# Recognition of a Campylobacter YlxR domain by an antibody Fv

A surface that mixes hydrocarbon with charge poses a double problem: a binder must cover the nonpolar groups without stranding the charged ones away from water or a partner. On the YlxR domain-containing protein from Campylobacter, the site placed leucine, isoleucine and phenylalanine among lysines, close to an aspartate at the end of the sequence.

Target: MQIRSCVVCKNKFEQKKLLRFRIKNYKINKEDLTGRSFYICSDCIKKEEKILKKAVSRFVRISSLDELKGD

Starting Fv: VH: EVQLVQSGAEVKKPGASVKVSCKASGYNFTHFEFHWVRQAPGQGLEWIGGIILYKDEIFYRRKFQGRVTMTADTSTSTVYMELSSLRSEDTAVYYCARNSFYDTKYFAYWGQGTLVTVSS VL: DVQVTQSPSSLSASVGDRVTITCRSSQSLLDSNGKNLLSWYLHKPGKAPQLLIYEASKRASGVPDRFSGSGSGTDFTLTISSLQPEDFATYYCQQSLSNPYTFGQGTKVEIK

Co-folded model of the target and the binder:
């Protein structure tokens, strides 16, 4: 069982209960399953765009929440 | 692009079980839900149940409770539906579907379907 | 359980016709965020269902402008403004407010 922290709320969760995002060149890596990861829990993914953009900004730059919630 | 590829057609006898696989493409398999929908000959679409990967939660339509098991293997990006104690009325095309967007229950992505035939 | 019922069960139409299909829900499909959780699908024999409309009125990606959805609460409509040869299919509405996420019985659109 792997435990990771949500980058928004900082609480710990089982990794399988988190949304996992992989980092490549300050963007979400959509090409393969490599690179360092950050995680967002199911409660925090529902927060406002402003909050989510700020929380992920040290890892990636996103233009819209669609990058976190869709493909 | 998201693609869902299902295992091939199956012929089963009453009382047996069938396990259908659905392999998803993409980098974000665990961000979504996978649902199963079937269509028996001459009938409409029937929702069976689903698995929410980011919550590790599974839910079934009541009529299938006790006969259906849905599982996932994140290492192969594959979801499974197993239906046991098969009856002739379980003859149908079984589809896997992924929700379109986080925390929604409408499906833009569908597998090609798997025909399961239950006959003596 | 929420029931959704389509009307008509079948219809015959010609290319170029305006087609209207209705879906009625036993309960309001309006969620706490003001969204109507009703979707429409197109289904042809031998193919997977295709999402046309979600949230009552929003077209899915790649769906032609001739398809439109409307309605709120319990009464919903799918309109095909000018029927094309590829539109002969069975259409289903689906509610996504609560488990079980039920489909309507279907409306078969046949060539006249």
């Amino acid at each position: 069982m792997q435990i990771r922290s949500c980058v928004v709320c900082k609480n710990k969760f089982e990794q399988k209960k988190l949304l996992r995002f992989r980092i490549k060149n300050y963007k979400i890596n959509k090409e393969d399953l490599t690179g360092r990861s950050f995680y967002i829990c199911s409660d925090c993914i529902k927060k406002e765009e402003k909050i989510l953009k700020k929380a992920v900004s040290r890892f990636v730059r996103i233009s819209s929440l669609d990058e976190l919630k869709g493909d | 692009e998201v693609q869902l590829v299902q295992s091939g057609a199956e012929v089963k006898k009453p009382g047996a079980s069938v396990k259908v696989s659905c392999k998803a493409s993409g980098y974000n398999f665990t961000h979504f839900e996978f649902h199963w929908v079937r269509q028996a000959p001459g009938q409409g679409l029937e929702w069976i149940g689903g698995i929410i990967l980011y919550k590790d939660e599974i839910f079934y339509r009541r009529k299938f409770q006790g006969r259906v098991t849905m599982t996932a293997d994140t290492s192969t990006s594959t979801v499974y539906m197993e239906l046991s104690s098969l009856r002739s009325e379980d003859t149908a095309v079984y589809y896997c579907a992924r929700n379109s967007f986080y925390d929604t229950k409408y499906f833009a992505y569908w597998g090609q379907g798997t025909l399961v035939t239950v006959s003596s | 359980d929420v029931q959704v019922t389509q009307s008509p069960s079948s219809l015959s139409a010609s290319v170029g016709d305006r087609v209207t299909i209705t879906c009625r829900s036993s309960q309001s499909l309006l969620d706490s965020n003001g969204k109507n959780l009703l979707s429409w699908y197109l289904h042809k024999p031998g193919k997977a269902p295709q999402l046309l409309i979600y949230e009552a009125s929003k077209r899915a990606s790649g769906v032609p402008d001739r398809f439109s959805g409307s309605g709120s609460g319990t009464d919903f409509t799918l309109t095909i403004s000018s029927l094309q040869p590829e539109d002969f299919a069975t259409y289903y509405c689906q509610q996504s407010l609560s488990n079980p996420y039920t489909f309507g019985q279907g409306t078969k659109v046949e060539i006249k």

All structures and binding effects described here were computed, and none was tested by experiment. Residues are numbered sequentially along each chain, not by an antibody convention.

In the starting model, the contacts came from the heavy chain rather than the light. Heavy His31 in CDR-H1, Tyr54 in CDR-H2 and Tyr102 in CDR-H3 gathered around target Leu19, while heavy Arg98 paired with target Asp71. Each variant was compared with the parent sequence, meaning the best design up to that point.

## 1. Heavy Y54E, F101Y and Y102M

With Y54E in CDR-H2 and F101Y and Y102M in CDR-H3, predicted affinity decreased sharply. Heavy Tyr54 and Tyr102 had both covered target Leu19, and heavy Phe101 had rested on target Lys69. A carboxylate beside leucine was plausibly costly, but the variant gave no reliable complex in which to separate the mutations.

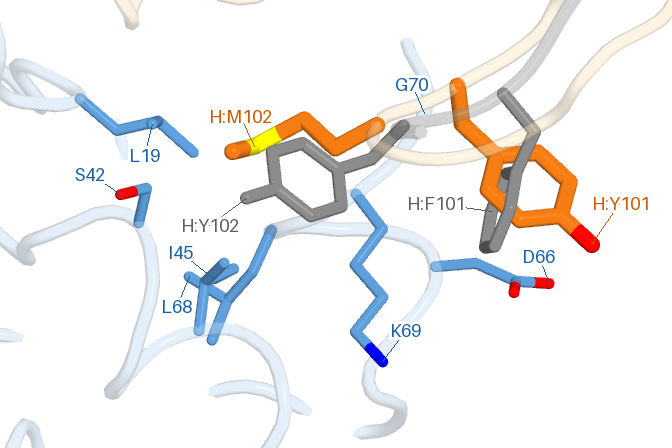
Heavy Y102M and F101Y overlaid on the earlier pose near target Leu19, Ile45 and Lys69, with old side chains gray, new ones orange and target residues blue. Dashes in these pictures mark polar contacts in a single prediction; the text counts only contacts that most of the models share.

## 2. Heavy Y54M, R98Q and Y109R

Combining Y54M with the CDR-H3 mutations R98Q and Y109R left predicted binding about the same. Heavy Met54 kept target Leu19, exchanging Ser42 for Lys17 and Leu18. Heavy Gln98 lost the salt bridge to target Asp71, but heavy Arg109 formed one where tyrosine had made no stable contact. The relocated charge may have compensated. The starting Fv remained the parent sequence.

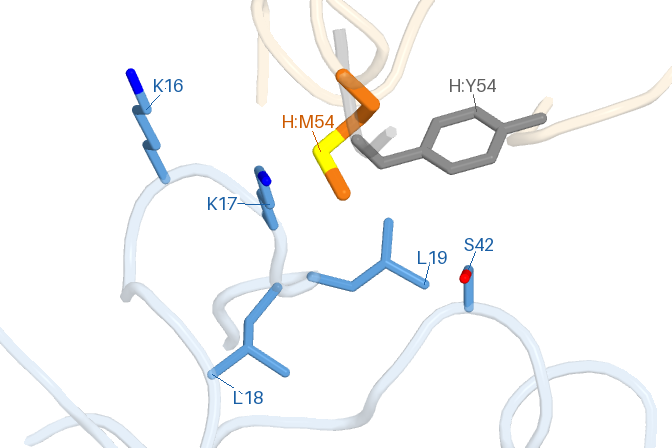
Heavy Y54M beside target Lys17, Leu18, Leu19 and Ser42.

## 3. Heavy Y102I

Y102I alone increased predicted affinity. The isoleucine kept the tyrosine's contacts with target Leu19, Ile45 and Lys69 and also reached Phe21, while its backbone hydrogen-bonded to that of Lys69. A compact, branched hydrocarbon probably fitted this nonpolar patch better and let the main chains meet. Although heavy Asn28 and Phe32 lost touch with target Gly70, this variant became the parent sequence.

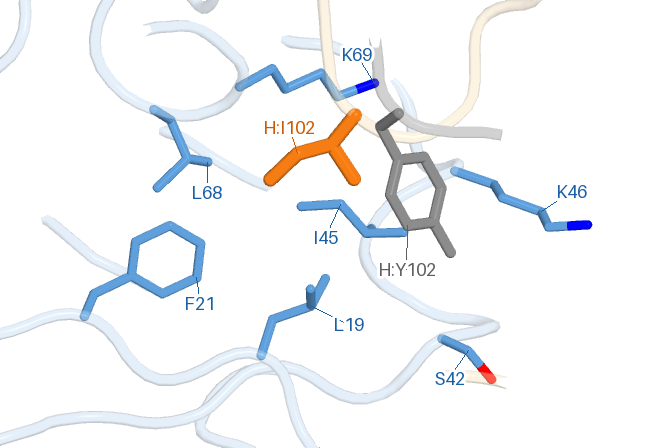
Heavy Y102I among target Leu19, Phe21, Ile45 and Lys69.

## 4. Heavy N28R, Y54F and D56P

The variant with N28R in CDR-H1 and Y54F and D56P in CDR-H2 was predicted to bind worse. Heavy position 28 switched its hydrogen bonding from the backbone of target Arg20 to that of Leu68 and Gly70, but brought positive charge near target Lys30. Heavy Phe54 packed as tyrosine had, and heavy position 56 stayed disengaged. Repulsion may have contributed, as may proline's constraint on the loop.

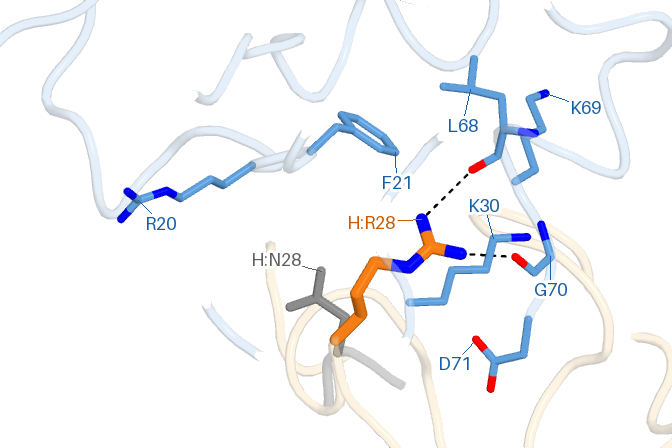
Heavy N28R near target Arg20, Lys30, Leu68 and Gly70.

## 5. Heavy Y54F, R98H and F101N

Predicted binding was much weaker with Y54F, R98H and F101N, and the binding mode became uncertain. Histidine, shorter than arginine and mostly neutral, was unlikely to preserve the salt bridge to target Asp71. Asparagine offered little to replace the ring of heavy Phe101 against target Asp66, Lys69 and Gly70. Either loss could have mattered.

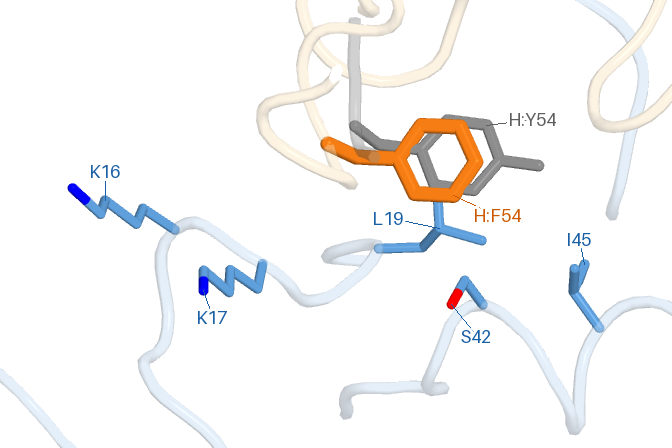
Heavy Y54F next to target Leu19 and Ser42.

## 6. Heavy F101R

The single mutation F101R left predicted affinity essentially unchanged. The arginine still lay against target Lys69 and formed a salt bridge with Asp66, but no longer covered Gly70. An ion pair must repay the cost of shedding water, and this one apparently only balanced the lost aromatic packing. The parent sequence kept heavy Phe101.

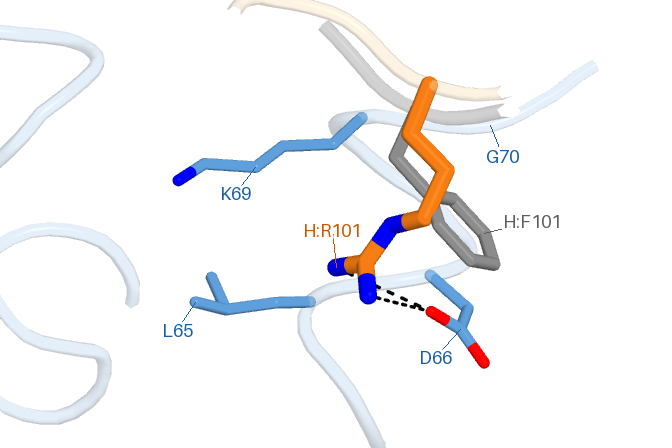
Heavy F101R beside target Asp66, Lys69 and Gly70.

## 7. Heavy Y27H, Y54W and R98F

The combination of Y27H in CDR-H1 with Y54W and R98F greatly underperformed in silico. Heavy Tyr27 had leaned on target Lys30, heavy Tyr54 on target Leu19 and Ser42, and heavy Arg98 had paired with target Asp71. No dependable pose emerged, so lost charge pairing and the added bulk of tryptophan both remained possible causes.

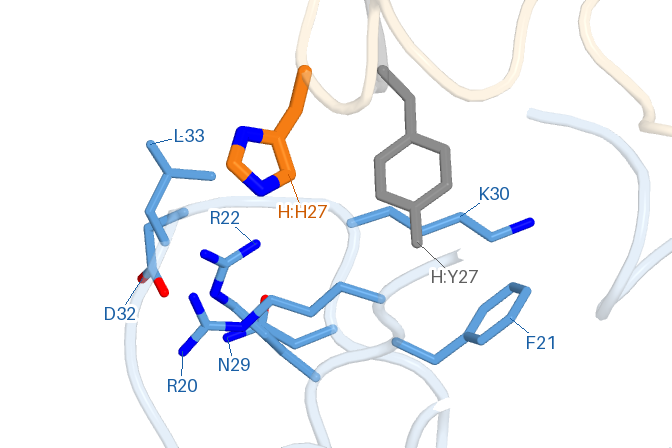
Heavy Y27H overlaid on the earlier pose near target Asn29 and Lys30.

## 8. Heavy H31W

H31W by itself caused a large decrease in predicted affinity. Heavy His31 had served a dual role, lying against target Leu19 and Phe21 while hydrogen-bonding to the backbone of Arg20. The variant could not be placed with confidence. The larger indole probably could not satisfy both the packing and the hydrogen-bond geometry in the same space.

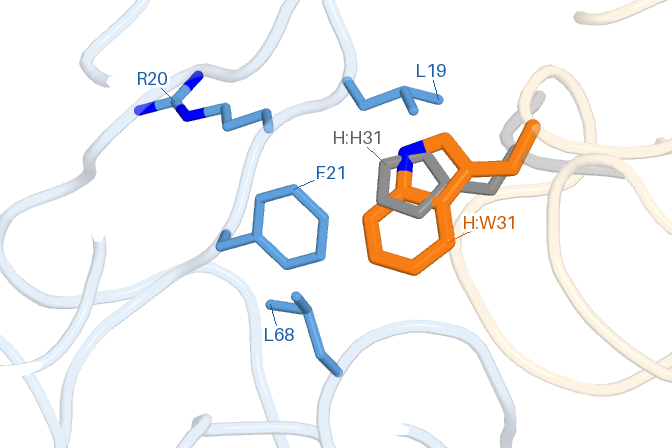
Heavy H31W beside target Leu19, Arg20 and Phe21.

## 9. Heavy R98F

With R98F alone, the Fv was predicted to bind far worse. A phenyl ring cannot replace the salt bridge from heavy Arg98 to target Asp71, and the model found no convincing arrangement. Unlike variant 2, this one supplied no substitute cation, suggesting that the aspartate needed a positive partner nearby.

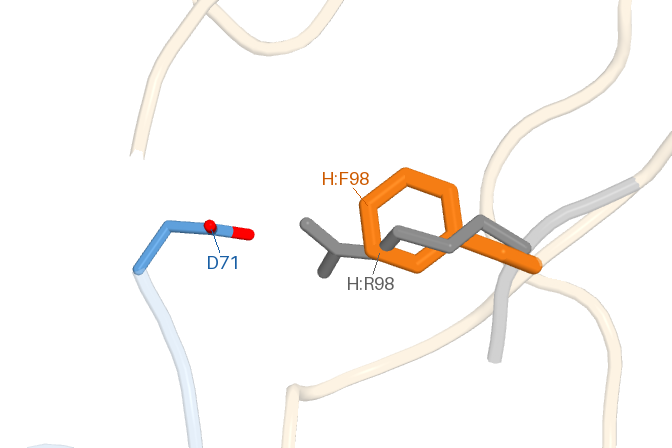
Heavy R98F superimposed on the earlier pose at target Asp71.

## 10. Heavy K55D, I102K and D103T

Predicted binding became far weaker with K55D in CDR-H2 and I102K and D103T in CDR-H3. Heavy Lys55 had touched target Ser42 near the like charge of Lys46, which heavy Asp103 also contacted. Any relief of that repulsion may have been outweighed by putting heavy Lys102 against target Leu19, Phe21 and Ile45, although no trustworthy structure was available to confirm it.

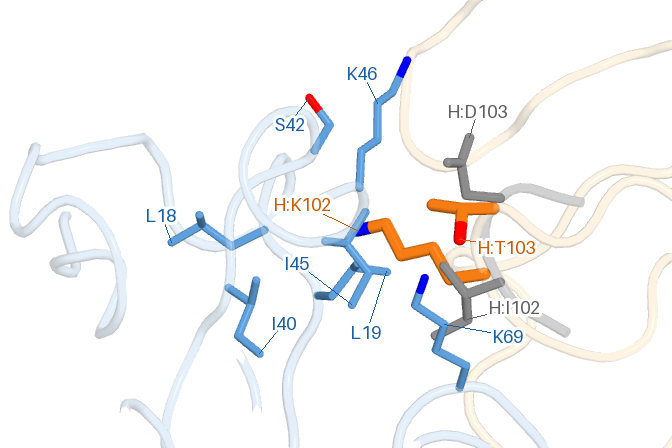
Heavy I102K and D103T overlaid on the earlier pose near target Leu19, Ile45 and Lys46.

## 11. Heavy R98K, I102V and D103E

The variant carrying R98K, I102V and D103E outperformed the parent sequence in silico and replaced it. Heavy Lys98 preserved the salt bridge to target Asp71. Heavy Val102 gave up target Phe21 but retained the other packing and the backbone hydrogen bond. Heavy Glu103, a methylene longer than aspartate, gained a salt bridge to target Lys46, and heavy Asn28 and Phe32 returned to target Gly70. No single mutation could be credited.

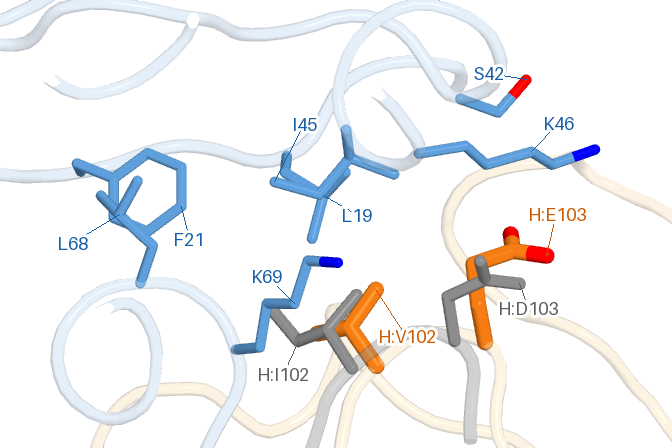
Heavy I102V and D103E near target Phe21, Ile45, Lys46 and Lys69.

## 12. Heavy Y27R, F32L and L53T

Y27R and F32L in CDR-H1, with L53T in CDR-H2, greatly decreased predicted affinity. Heavy Arg27 kept target Lys30 but lost Ile28, heavy Leu32 no longer reached target Gly70 or Asp71, and heavy Thr53 lost a glancing contact with target Lys16. The Fv shifted, and the contacts it gained evidently did not compensate. The CDR-H1 rings may have helped to hold its orientation.

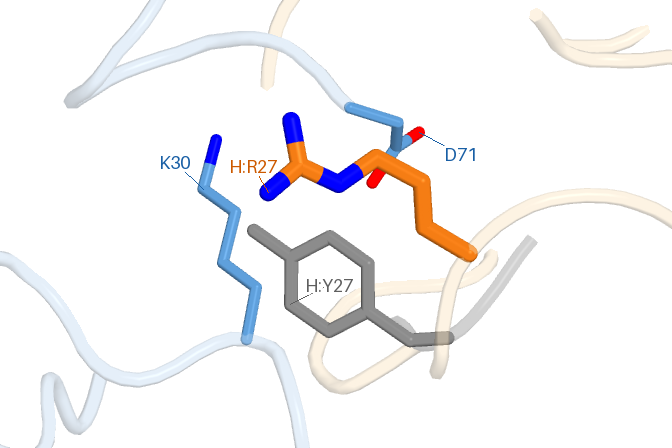
Heavy Y27R with target Lys30 and Asp71, the old binder overlaid on the new pose.

## 13. Heavy H31I, S100K and V102L

An Fv bearing H31I and the CDR-H3 mutations S100K and V102L was predicted to bind much worse, and its placement was unresolved. An isoleucine side chain could not hydrogen-bond to target Arg20 as heavy His31 had. Leucine, branching farther out than valine, may also have fitted poorly against target Leu19 and Ile45. The role of heavy Lys100 could not be separated from these.

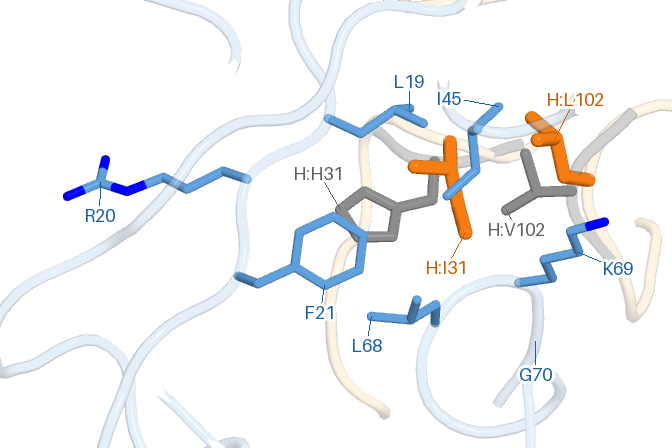
Heavy H31I and V102L among target Leu19, Arg20, Phe21 and Ile45.

## 14. Heavy L53F, D56G and S100K

Together, L53F, D56G and S100K weakened predicted binding. In this parent sequence, heavy Asp56 had touched target Lys16 and Lys17 and formed a salt bridge with the former, all of which glycine gave up. Heavy Phe53 and Lys100 only grazed the target, like the residues they replaced. The variant thus appeared to surrender an ion pair for nothing in return.

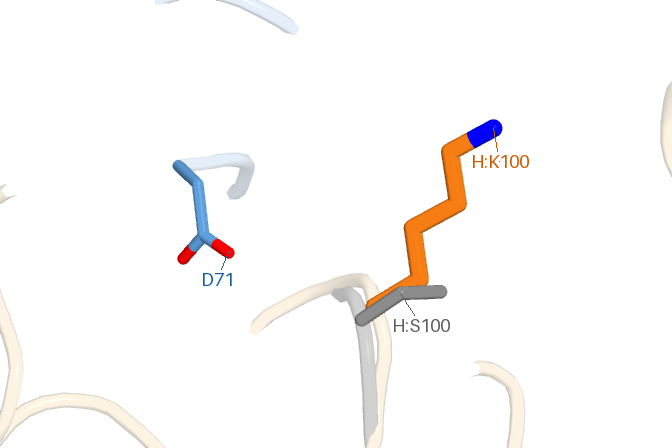
Heavy S100K near target Asp71.

## 15. Heavy Y27N, N28I and F101D

Predicted affinity decreased steeply with Y27N, N28I and F101D, leaving no well-defined complex. Heavy Tyr27 had covered target Ile28 and Lys30, and heavy Asn28 had hydrogen-bonded to the backbone of target Gly70. Besides endangering these contacts, the mutations replaced heavy Phe101 with an acid that target Asp66 would probably repel.

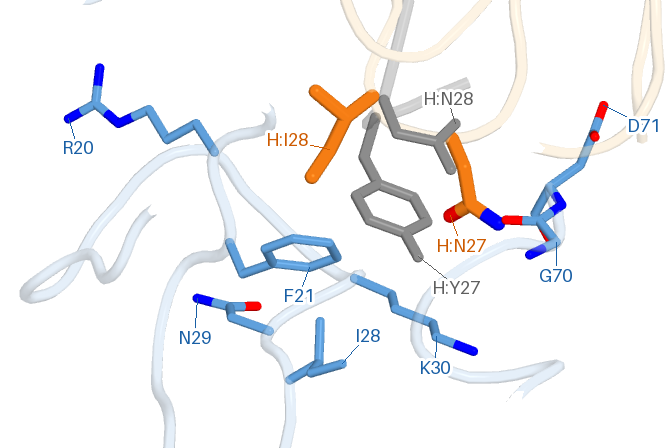
Heavy Y27N and N28I superimposed on the earlier pose near target Ile28, Lys30 and Gly70.

## 16. Heavy V102I, E103D and Y109R

With V102I, E103D and Y109R, predicted binding was stronger, and the variant became the parent sequence. Heavy Ile102 made the same contacts as valine, while heavy Asp103 touched target Lys46 without the salt bridge. Heavy Arg109 turned a marginal contact with target Asp71 into an ion pair alongside heavy Lys98, and heavy Phe101 gained target Leu65. Because the other mutations restored earlier residues, the added cation was a plausible cause, though it was not tested alone.

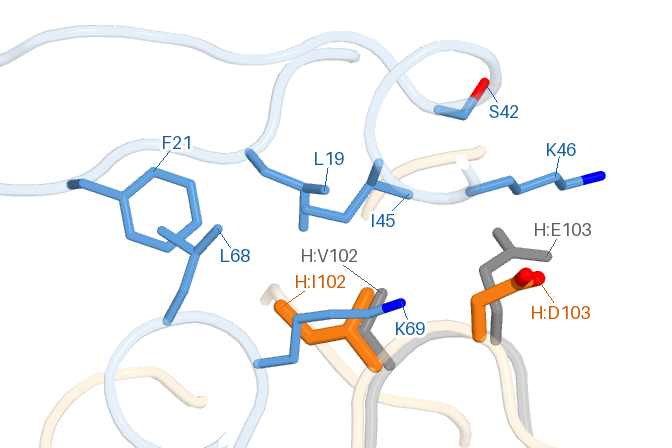
Heavy V102I and E103D beside target Leu19, Ile45, Lys46 and Lys69.

## 17. Heavy N28S, F101R and R109Y

The variant with N28S, F101R and R109Y underperformed in silico by a wide margin. Heavy Ser28 lost the hydrogen bond to target Gly70, and heavy Tyr109 merely brushed target Asp71. Heavy Arg101 paired with target Asp66 but released Leu65 and Gly70. Since F101R had been neutral in an earlier background, the other losses seemed likelier causes.

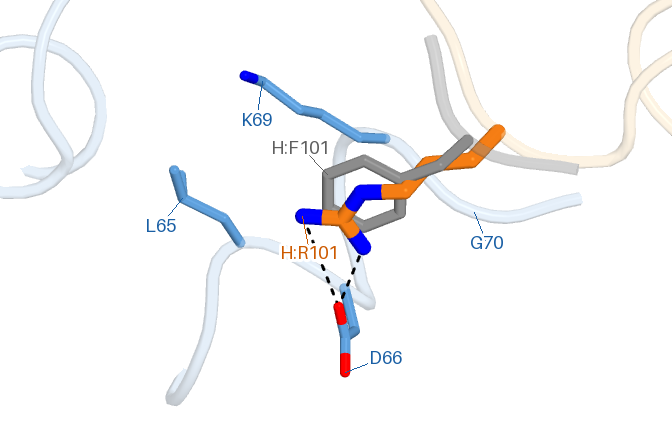
Heavy F101R near target Leu65, Asp66 and Lys69.

## 18. Heavy S100K, F101R and R109Y

S100K, F101R and R109Y gave far weaker predicted binding. Heavy Lys100 kept the serine's main-chain hydrogen bond to target Asp71, but heavy Tyr109 lost the salt bridge there. Heavy Arg101 again traded packing for an ion pair, and heavy Asn28 let go of target Gly70. These losses echoed variant 17, suggesting that the grip on the target's final residues mattered.

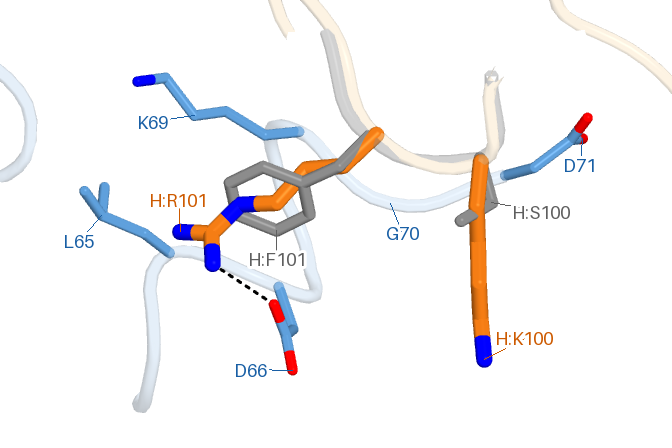
Heavy F101R and S100K beside target Asp66, Lys69 and Asp71.

## What the predictions favored

Variant 16 was the best design overall and was predicted to bind far better than the starting Fv, from which it differed by heavy R98K, Y102I and Y109R.

Final Fv: VH: EVQLVQSGAEVKKPGASVKVSCKASGYNFTHFEFHWVRQAPGQGLEWIGGIILYKDEIFYRRKFQGRVTMTADTSTSTVYMELSSLRSEDTAVYYCAKNSFIDTKYFARWGQGTLVTVSS VL: DVQVTQSPSSLSASVGDRVTITCRSSQSLLDSNGKNLLSWYLHKPGKAPQLLIYEASKRASGVPDRFSGSGSGTDFTLTISSLQPEDFATYYCQQSLSNPYTFGQGTKVEIK

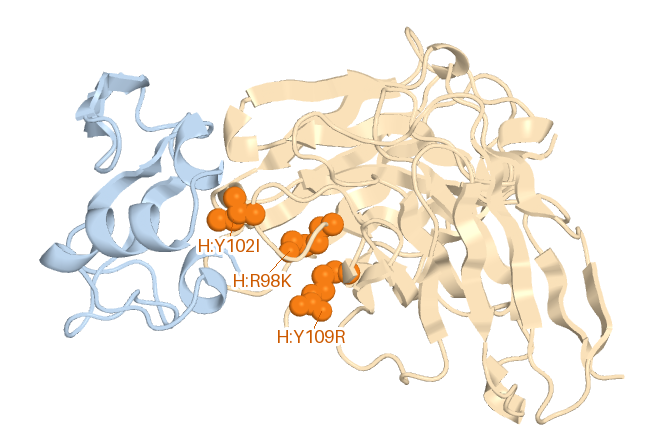
The final complex, with the target pale blue, the binder pale orange and side chains that differ from the start as orange spheres.

The predictions favored a compact, beta-branched hydrocarbon at heavy position 102, either isoleucine or valine, seated against target Leu19 and Ile45 with its backbone bonded to Lys69. They also favored positive charge at target Asp71, best supplied here by heavy Lys98 and Arg109 together. At heavy position 31, histidine combined packing on the nonpolar patch with a hydrogen bond to the target's backbone.

Around these anchors, the preferred design kept aromatic rings at heavy positions 27, 32, 54 and 101 and a hydrogen-bonding asparagine at 28. That evidence came mostly from combined mutations, and methionine at 54 and arginine at 101 were each tolerated in one background. The clearest things to avoid were a bulky ring at heavy position 31 and leaving target Asp71 without a cation. Less directly, the models also disfavored charged side chains against the patch around target Leu19.